User: The target is the WH1 domain of Drosophila melanogaster protein still life, isoform SIF type 1.

Target sequence: RRDGHLLSSFRLWAEVFHVSASGAGTVKWQQVSEDLVPVNITCIQDSPECIFHITAYNSQVDKILDVRLVQPGTRIGQASECFVYWKDPMTNDTWGLNFTSPIDAKQFRECCSPSFKFS

Starting nanobody, numbered sequentially along the chain: EVQLVESGGGVVQPGGSLRLSCAASGFTFSDALMSWVRQAPGKGPEWVSYILSDGILIRYADSVKGRFTISRDNSKNTLYLQMNSLRPEDTALYYCAKPGGPGKPEDSDLSSQGTLVTVSS

Backbone model:
């Protein structure tokens, strides 16, 4: 069942990353998924602001991504046609998703839009 | 054509200040994660600070918190490091870095050549 009026749920396959900094001087995009995983994007609120719940699990059913993205107000940046990232303002963690195609990256940006109405 | 070029190093007394700059070209600087790294003589590289594209998410190594300030000017494609209250242990080669984008073999890690900062009497 979809949650809420005109709310939607969407699934895209991506590799999941976050920013890591190591004592060896490296700051990098650290992959937290083994490979491609299903990333679930659910609009859980559309007024007064849009809240998207973004989750993913690894093969051991560990939660590797569990964030809320609030719109308007969240900048979704892009490092490639297939790679998008954003900052979680609650934790200050930076998350990234590497999609298999530019179409999926575009869909992520569109489904996390305040005016998203369909899948 | 993809380049990071730093400047601003030199010799300064303990307690002094320096400002490093890192000019970027050949990639979309405004979307890039940027960092400063230092390497003291005879030691391995040490991460100093990083900053995301929004200029708001900033992290510092514990050894520099409260003394160093990272910033960026996306209109000038330039990264900065303001270093205050410098100590002899801050003596190192400082360079700026950009990690490669995941899944893009052509978008490799970049670092500048480095500028020497010497803190001594």
């Amino acid at each position: 069942r979809r949650d809420g009026h005109l709310l939607s749920s969407f699934r895209l396959w991506a590799e999941v990353f976050h920013v890591s900094a190591s004592g060896a001087g490296t700051v990098k995009w650290q992959q937290v998924s083994e490979d491609l995983v299903p990333v679930n994007i659910t609009c859980i609120q559309d007024s007064p602001e849009c809240i998207f719940h973004i989750t993913a699990y690894n093969s051991q059913v560990d939660k590797i991504l569990d964030v809320r993205l609030v719109q308007p107000g969240t900048r979704i940046g892009q490092a490639s046609e297939c790679f998008v990232y954003w900052k979680d303002p609650m934790t200050n963690d930076t998350w990234g998703l590497n999609f298999t195609s530019p179409i999926d990256a575009k869909q992520f940006r569109e489904c996390c839009s305040p005016s998203f109405k369909f899948s | 054509e993809v380049q990071l070029v730093e400047s601003g190093g030199g010799v300064v007394q303990p307690g002094g200040s320096l400002r490093l700059s890192c000019a970027a070209s050949g990639f979309t600087f405004s979307d890039a994660l940027m960092s400063w790294v230092r390497q003291a003589p005879g030691k391995g590289p040490e991460w100093v600070s990083y900053i995301l594209s929004d200029g708001i998410l900033i992290r510092y190594a514990d050894s520099v918190k409260g003394r160093f300030t990272i910033s960026r000017d996306n209109s000038k494609n330039t990264l900065y490091l303001q270093m205050n209250s410098l100590r002899p242990e801050d003596t190192a080669l400082y360079y700026c870095a950009k990690p490669g984008g995941p899944g893009k073999p052509e978008d490799s890690d970049l670092s500048s050549q480095g500028t020497l900062v010497t803190v001594s009497s």

Model: Every structure and binding effect described here is computed, not measured.

User: What does the first candidate, D54E in the nanobody, do?

Model: The modelled interface is essentially unchanged. Neither aspartate nor the longer glutamate keeps a steady contact with the target. Contacts appear elsewhere, including hydrogen bonds from the binder's backbone to target Y85 and K87, but the starting design remains the baseline.

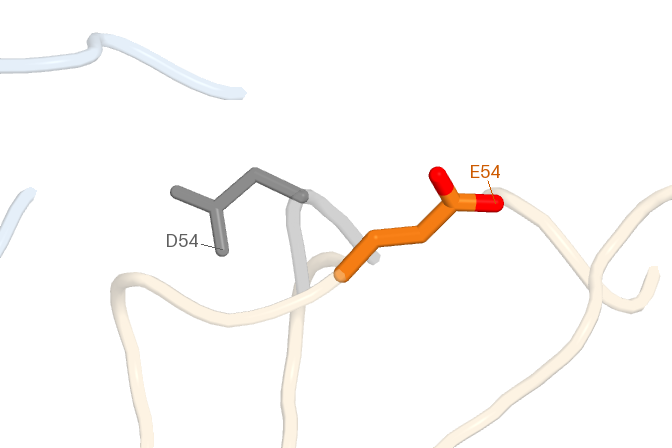
D54E, with no target residue near enough to draw; close-ups show old side chains in gray, new ones in orange and target residues in blue. Each close-up shows one of several predicted models, with close polar atoms joined by dashes; the text follows the consensus of the predictions, so the two can differ.

User: What about S30Q+S53Q?

Model: The modelled interface probably deteriorates. Position 30 has no lasting contact either way. Binder S53 only grazes target Y85, whereas Q53 lies against target Q78, A79 and Y85 and hydrogen-bonds to Y85 and the Q78 backbone. Binder L57 meanwhile shifts from target K87 to W86. These richer contacts do not explain the likely setback, and neither mutation is kept.

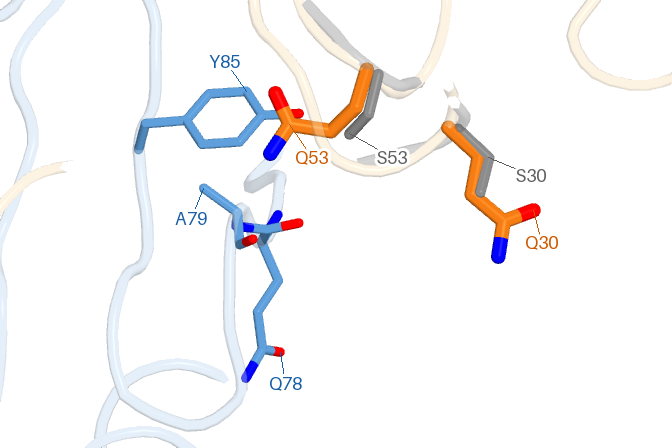
S30Q+S53Q, with target Q78, A79 and Y85.

User: And I56W?

Model: This mutation improves the modelled interface. Isoleucine has no steady partner here, but tryptophan rests against target R75, and binder L57 gains contact with target T94. The broad indole ring plausibly offers a good surface for the arginine's long side chain. I56W enters the baseline.

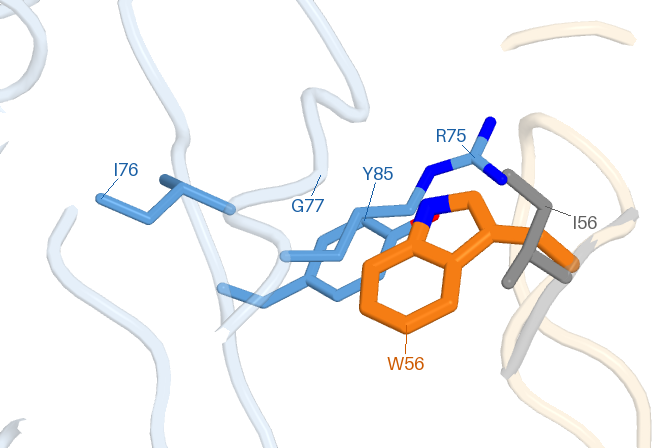
I56W, with target R75, I76, G77 and Y85.

User: How does Y50L fare?

Model: The modelled interface deteriorates sharply. Binder Y50 covers target V19, A21 and V27, a hydrophobic patch on the strands, and with leucine the nanobody cannot be placed reliably. Leucine is also hydrophobic, so the patch may need the reach and flat shape of the ring. Y50 stays.

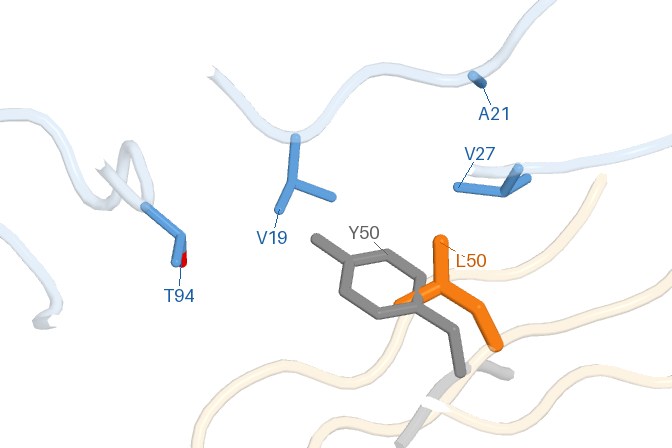
Y50L, with target V19, A21, V27 and T94.

User: What happens with S53F+P99L?

Model: There is a large deterioration in the modelled interface. In the baseline, binder S53 touches target A79 and binder P99 touches target K28, while this candidate has no dependable binding arrangement. Phenylalanine could crowd its site, or losing proline could loosen the start of the third binding loop, but the effects cannot be separated. Both are dropped.

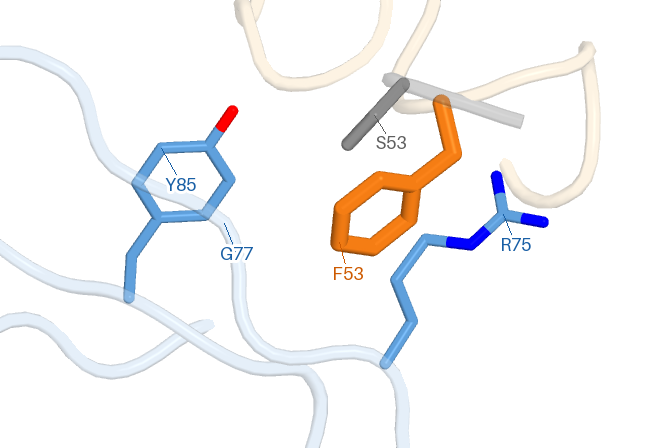
S53F from this pair, with target R75, G77 and Y85.

User: And L33V+P99Y?

Model: Again the modelled interface deteriorates severely, leaving no trustworthy pose. Binder L33 normally sits against target V27 and W29, on either side of the K28 that binder P99 meets. Valine might fall short, and tyrosine might disturb the loop. Both candidates replacing P99 do badly, though neither changes it alone. The baseline stands.

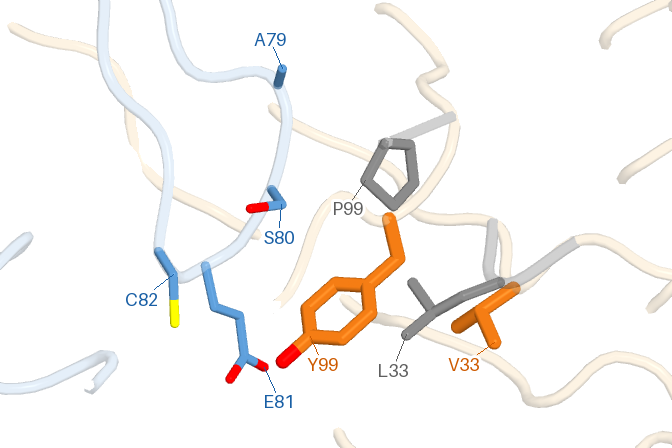
L33V+P99Y, with target A79, S80, E81 and C82.

User: What does D54E+L57A do?

Model: The modelled interface improves, and both mutations join I56W in the baseline. With W56 present, binder D54 hydrogen-bonds to target Y85. E54 keeps the bond made through its backbone, touches target G77 and hydrogen-bonds to the backbone of target Q78. Binder L57 lies against target Y85, K87 and T94, whereas A57 only brushes Y85, and the backbone of neighboring I58 gains a hydrogen bond to target K87.

A smaller residue may let the backbone settle while glutamate reaches farther. D54E alone is neutral in the starting design, but that background differs, so the credit belongs to the pair.

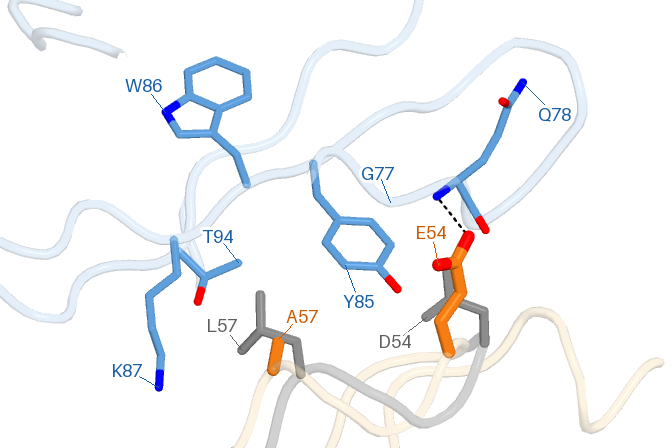
D54E+L57A, with target G77, Q78, Y85, W86, K87 and T94.

User: How about Y50F+E54S?

Model: The pair makes the modelled interface deteriorate greatly, and no reliable placement emerges. Phenylalanine retains the ring that covers target V19, A21 and V27 but lacks the hydroxyl. Serine is probably too short to reproduce glutamate's contacts with target G77 and Q78. Either loss could be responsible, so the baseline keeps Y50 and E54.

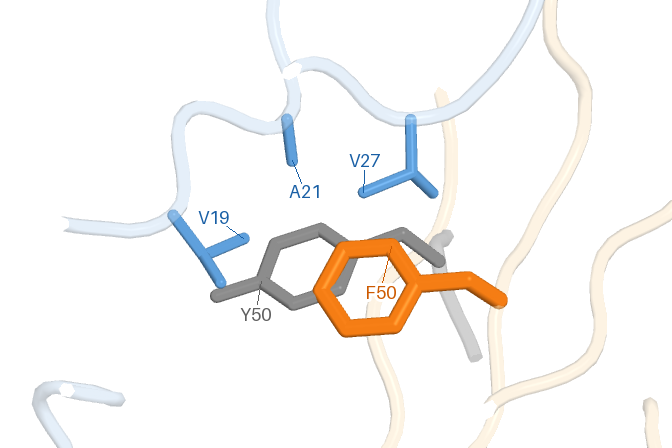
Y50F from this pair, with target V19, A21 and V27.

User: What comes of W56I+E106S?

Model: The modelled interface deteriorates, and the pair is discarded. Binder W56 now spans target R75, G77 and Y85, and isoleucine keeps R75 and Y85 but misses G77. Despite gains elsewhere, binder S53 also loses its hold on target Q78 and A79. Position 106 has no steady contact before or after, which points tentatively to position 56.

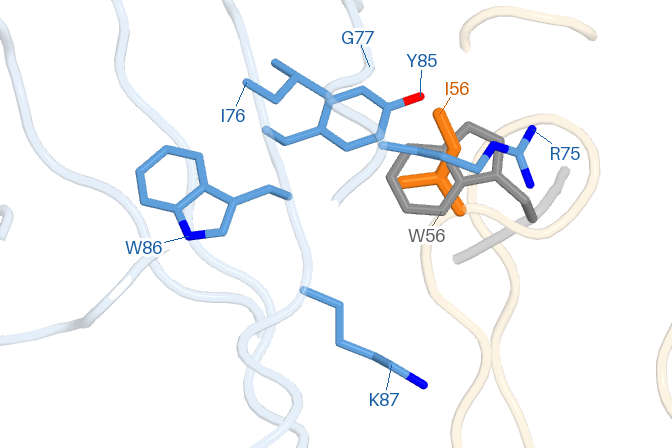
W56I from this pair, with target R75, I76, G77, Y85, W86 and K87.

User: What about S53G?

Model: The deterioration in the modelled interface is large. In this baseline, binder S53 touches target A79 and hydrogen-bonds to target Y85 and the Q78 backbone. Glycine barely reaches Y85, and new backbone hydrogen bonds from binder D31 and A32 to that residue do not compensate. Losing the polar side chain, perhaps along with added loop flexibility, is the likely cost. S53 stays.

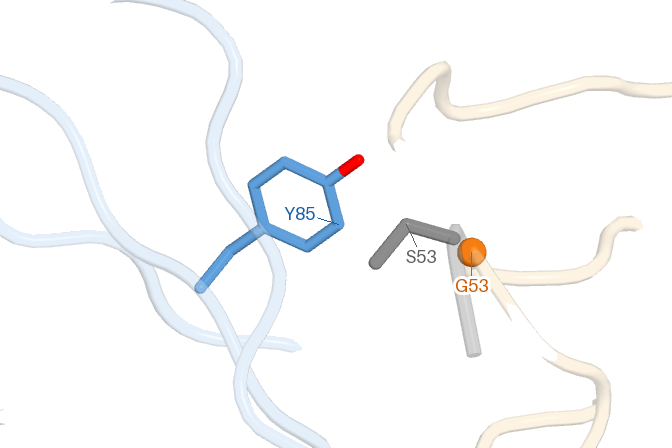
S53G, with target Y85.

User: And S35Q+S53Y?

Model: The modelled interface holds about level, so the baseline is unchanged. Binder S35 touches target V27, and Q35 adds target T26 and a hydrogen bond to the V27 backbone. Y53 gives up serine's hydrogen bonds but makes one to target W29 and lies against target A79 and Y85. Position 53 can therefore accept bulk, at least alongside Q35, although gains and losses may be cancelling.

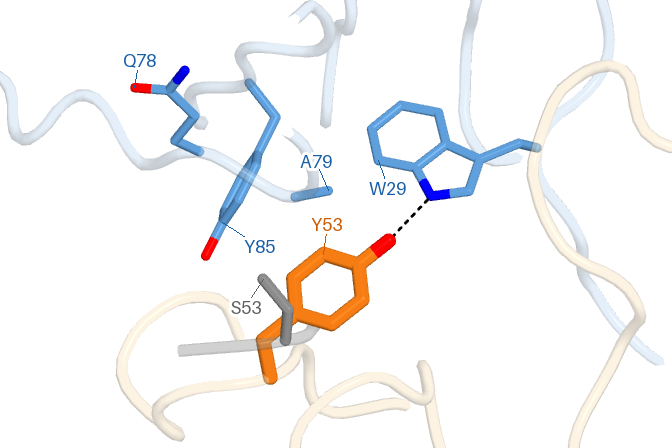
S53Y from this pair, with target W29, Q78, A79 and Y85.

User: What does L33M do?

Model: It makes no appreciable difference to the modelled interface. Methionine keeps leucine's contacts with target V27 and W29 and extends to V19 and K28, while binder V37 loses target G25. Methionine's flexibility may offset its wider reach. The baseline retains L33.

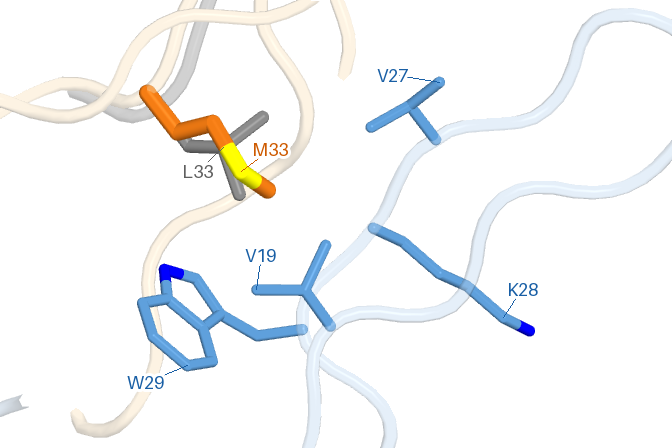
L33M, with target V19, V27, K28 and W29.

User: How does L52I+S53G turn out?

Model: The modelled interface deteriorates steeply. Binder L52 touches target W29 and Y85, but isoleucine keeps only Y85. Glycine again forfeits serine's hydrogen bonds, and binder E54 loses its contacts with target G77, Q78 and Y85. Since S53G alone is already very damaging, this says little about L52I. Neither is kept.

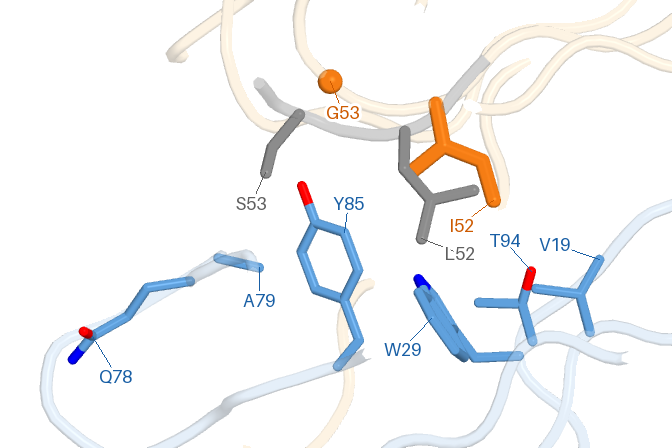
L52I+S53G, with target V19, W29, Q78, A79, Y85 and T94.

User: What about W56I alone?

Model: The modelled interface deteriorates here too, so W56 stays. Isoleucine again misses target G77, and binder S53 again loses its hydrogen bond to the backbone of target Q78. The setback thus does not require E106S, and tryptophan may help position the neighboring loop residues as well as covering the target.

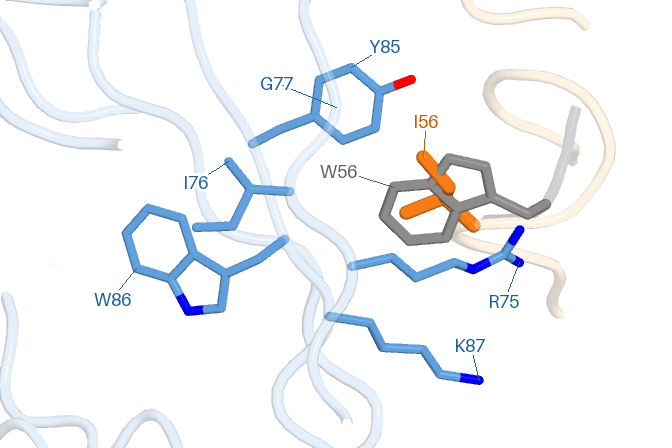
W56I, with target R75, I76, G77, Y85, W86 and K87.

User: And S35V?

Model: With valine the modelled interface improves, and S35V joins the baseline. Both residues touch target V27, but valine presents a nonpolar surface, which probably suits that side chain better than a hydroxyl does. Binder W47 also gains a hydrogen bond to the backbone of target S22, while binder V37 loses contact with target G25.

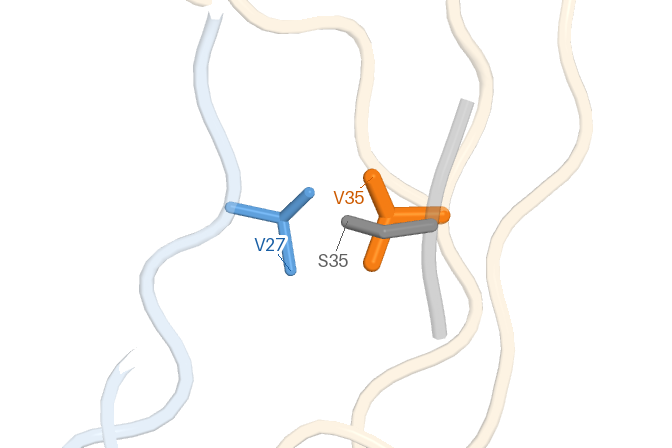
S35V, with target V27.

User: Which design is best overall?

Model: It is S35V+D54E+I56W+L57A, whose interface is confidently modelled and predicted to be far better than the starting one.

Final sequence: EVQLVESGGGVVQPGGSLRLSCAASGFTFSDALMVWVRQAPGKGPEWVSYILSEGWAIRYADSVKGRFTISRDNSKNTLYLQMNSLRPEDTALYYCAKPGGPGKPEDSDLSSQGTLVTVSS

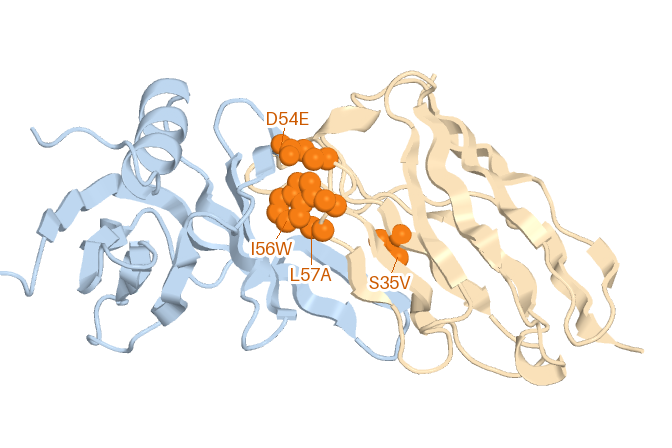
The whole final complex, with the target in pale blue, the binder in pale orange and side chains that differ from the start as orange spheres.

User: What does this target want from a binder?

Model: The predictions favor hydrophobic cover over target V19, A21 and V27, supplied by aromatic W47 and Y50 and a compact nonpolar V35 in the binder. Nearby, binder L33, L52 and P102 meet target W29, P102 also reaches target F17 and F83, and P99 rests on target V27 and K28. Methionine is tolerated at position 33.

Around target R75 to A79 and Y85, they favor a large aromatic at binder position 56, a hydrogen-bonding serine at 53, and glutamate at 54 paired with a small residue at 57. Backbone hydrogen bonds link binder I58 to target K87 and binder P45 to target G25.

They disfavor leucine at 50, glycine at 53 and isoleucine at 56. Replacing P99, removing the Y50 hydroxyl or changing E54 to serine also looks risky, though that evidence comes only from paired mutations. Extra contacts alone, as with Q53 or M33, do not ensure better predicted binding.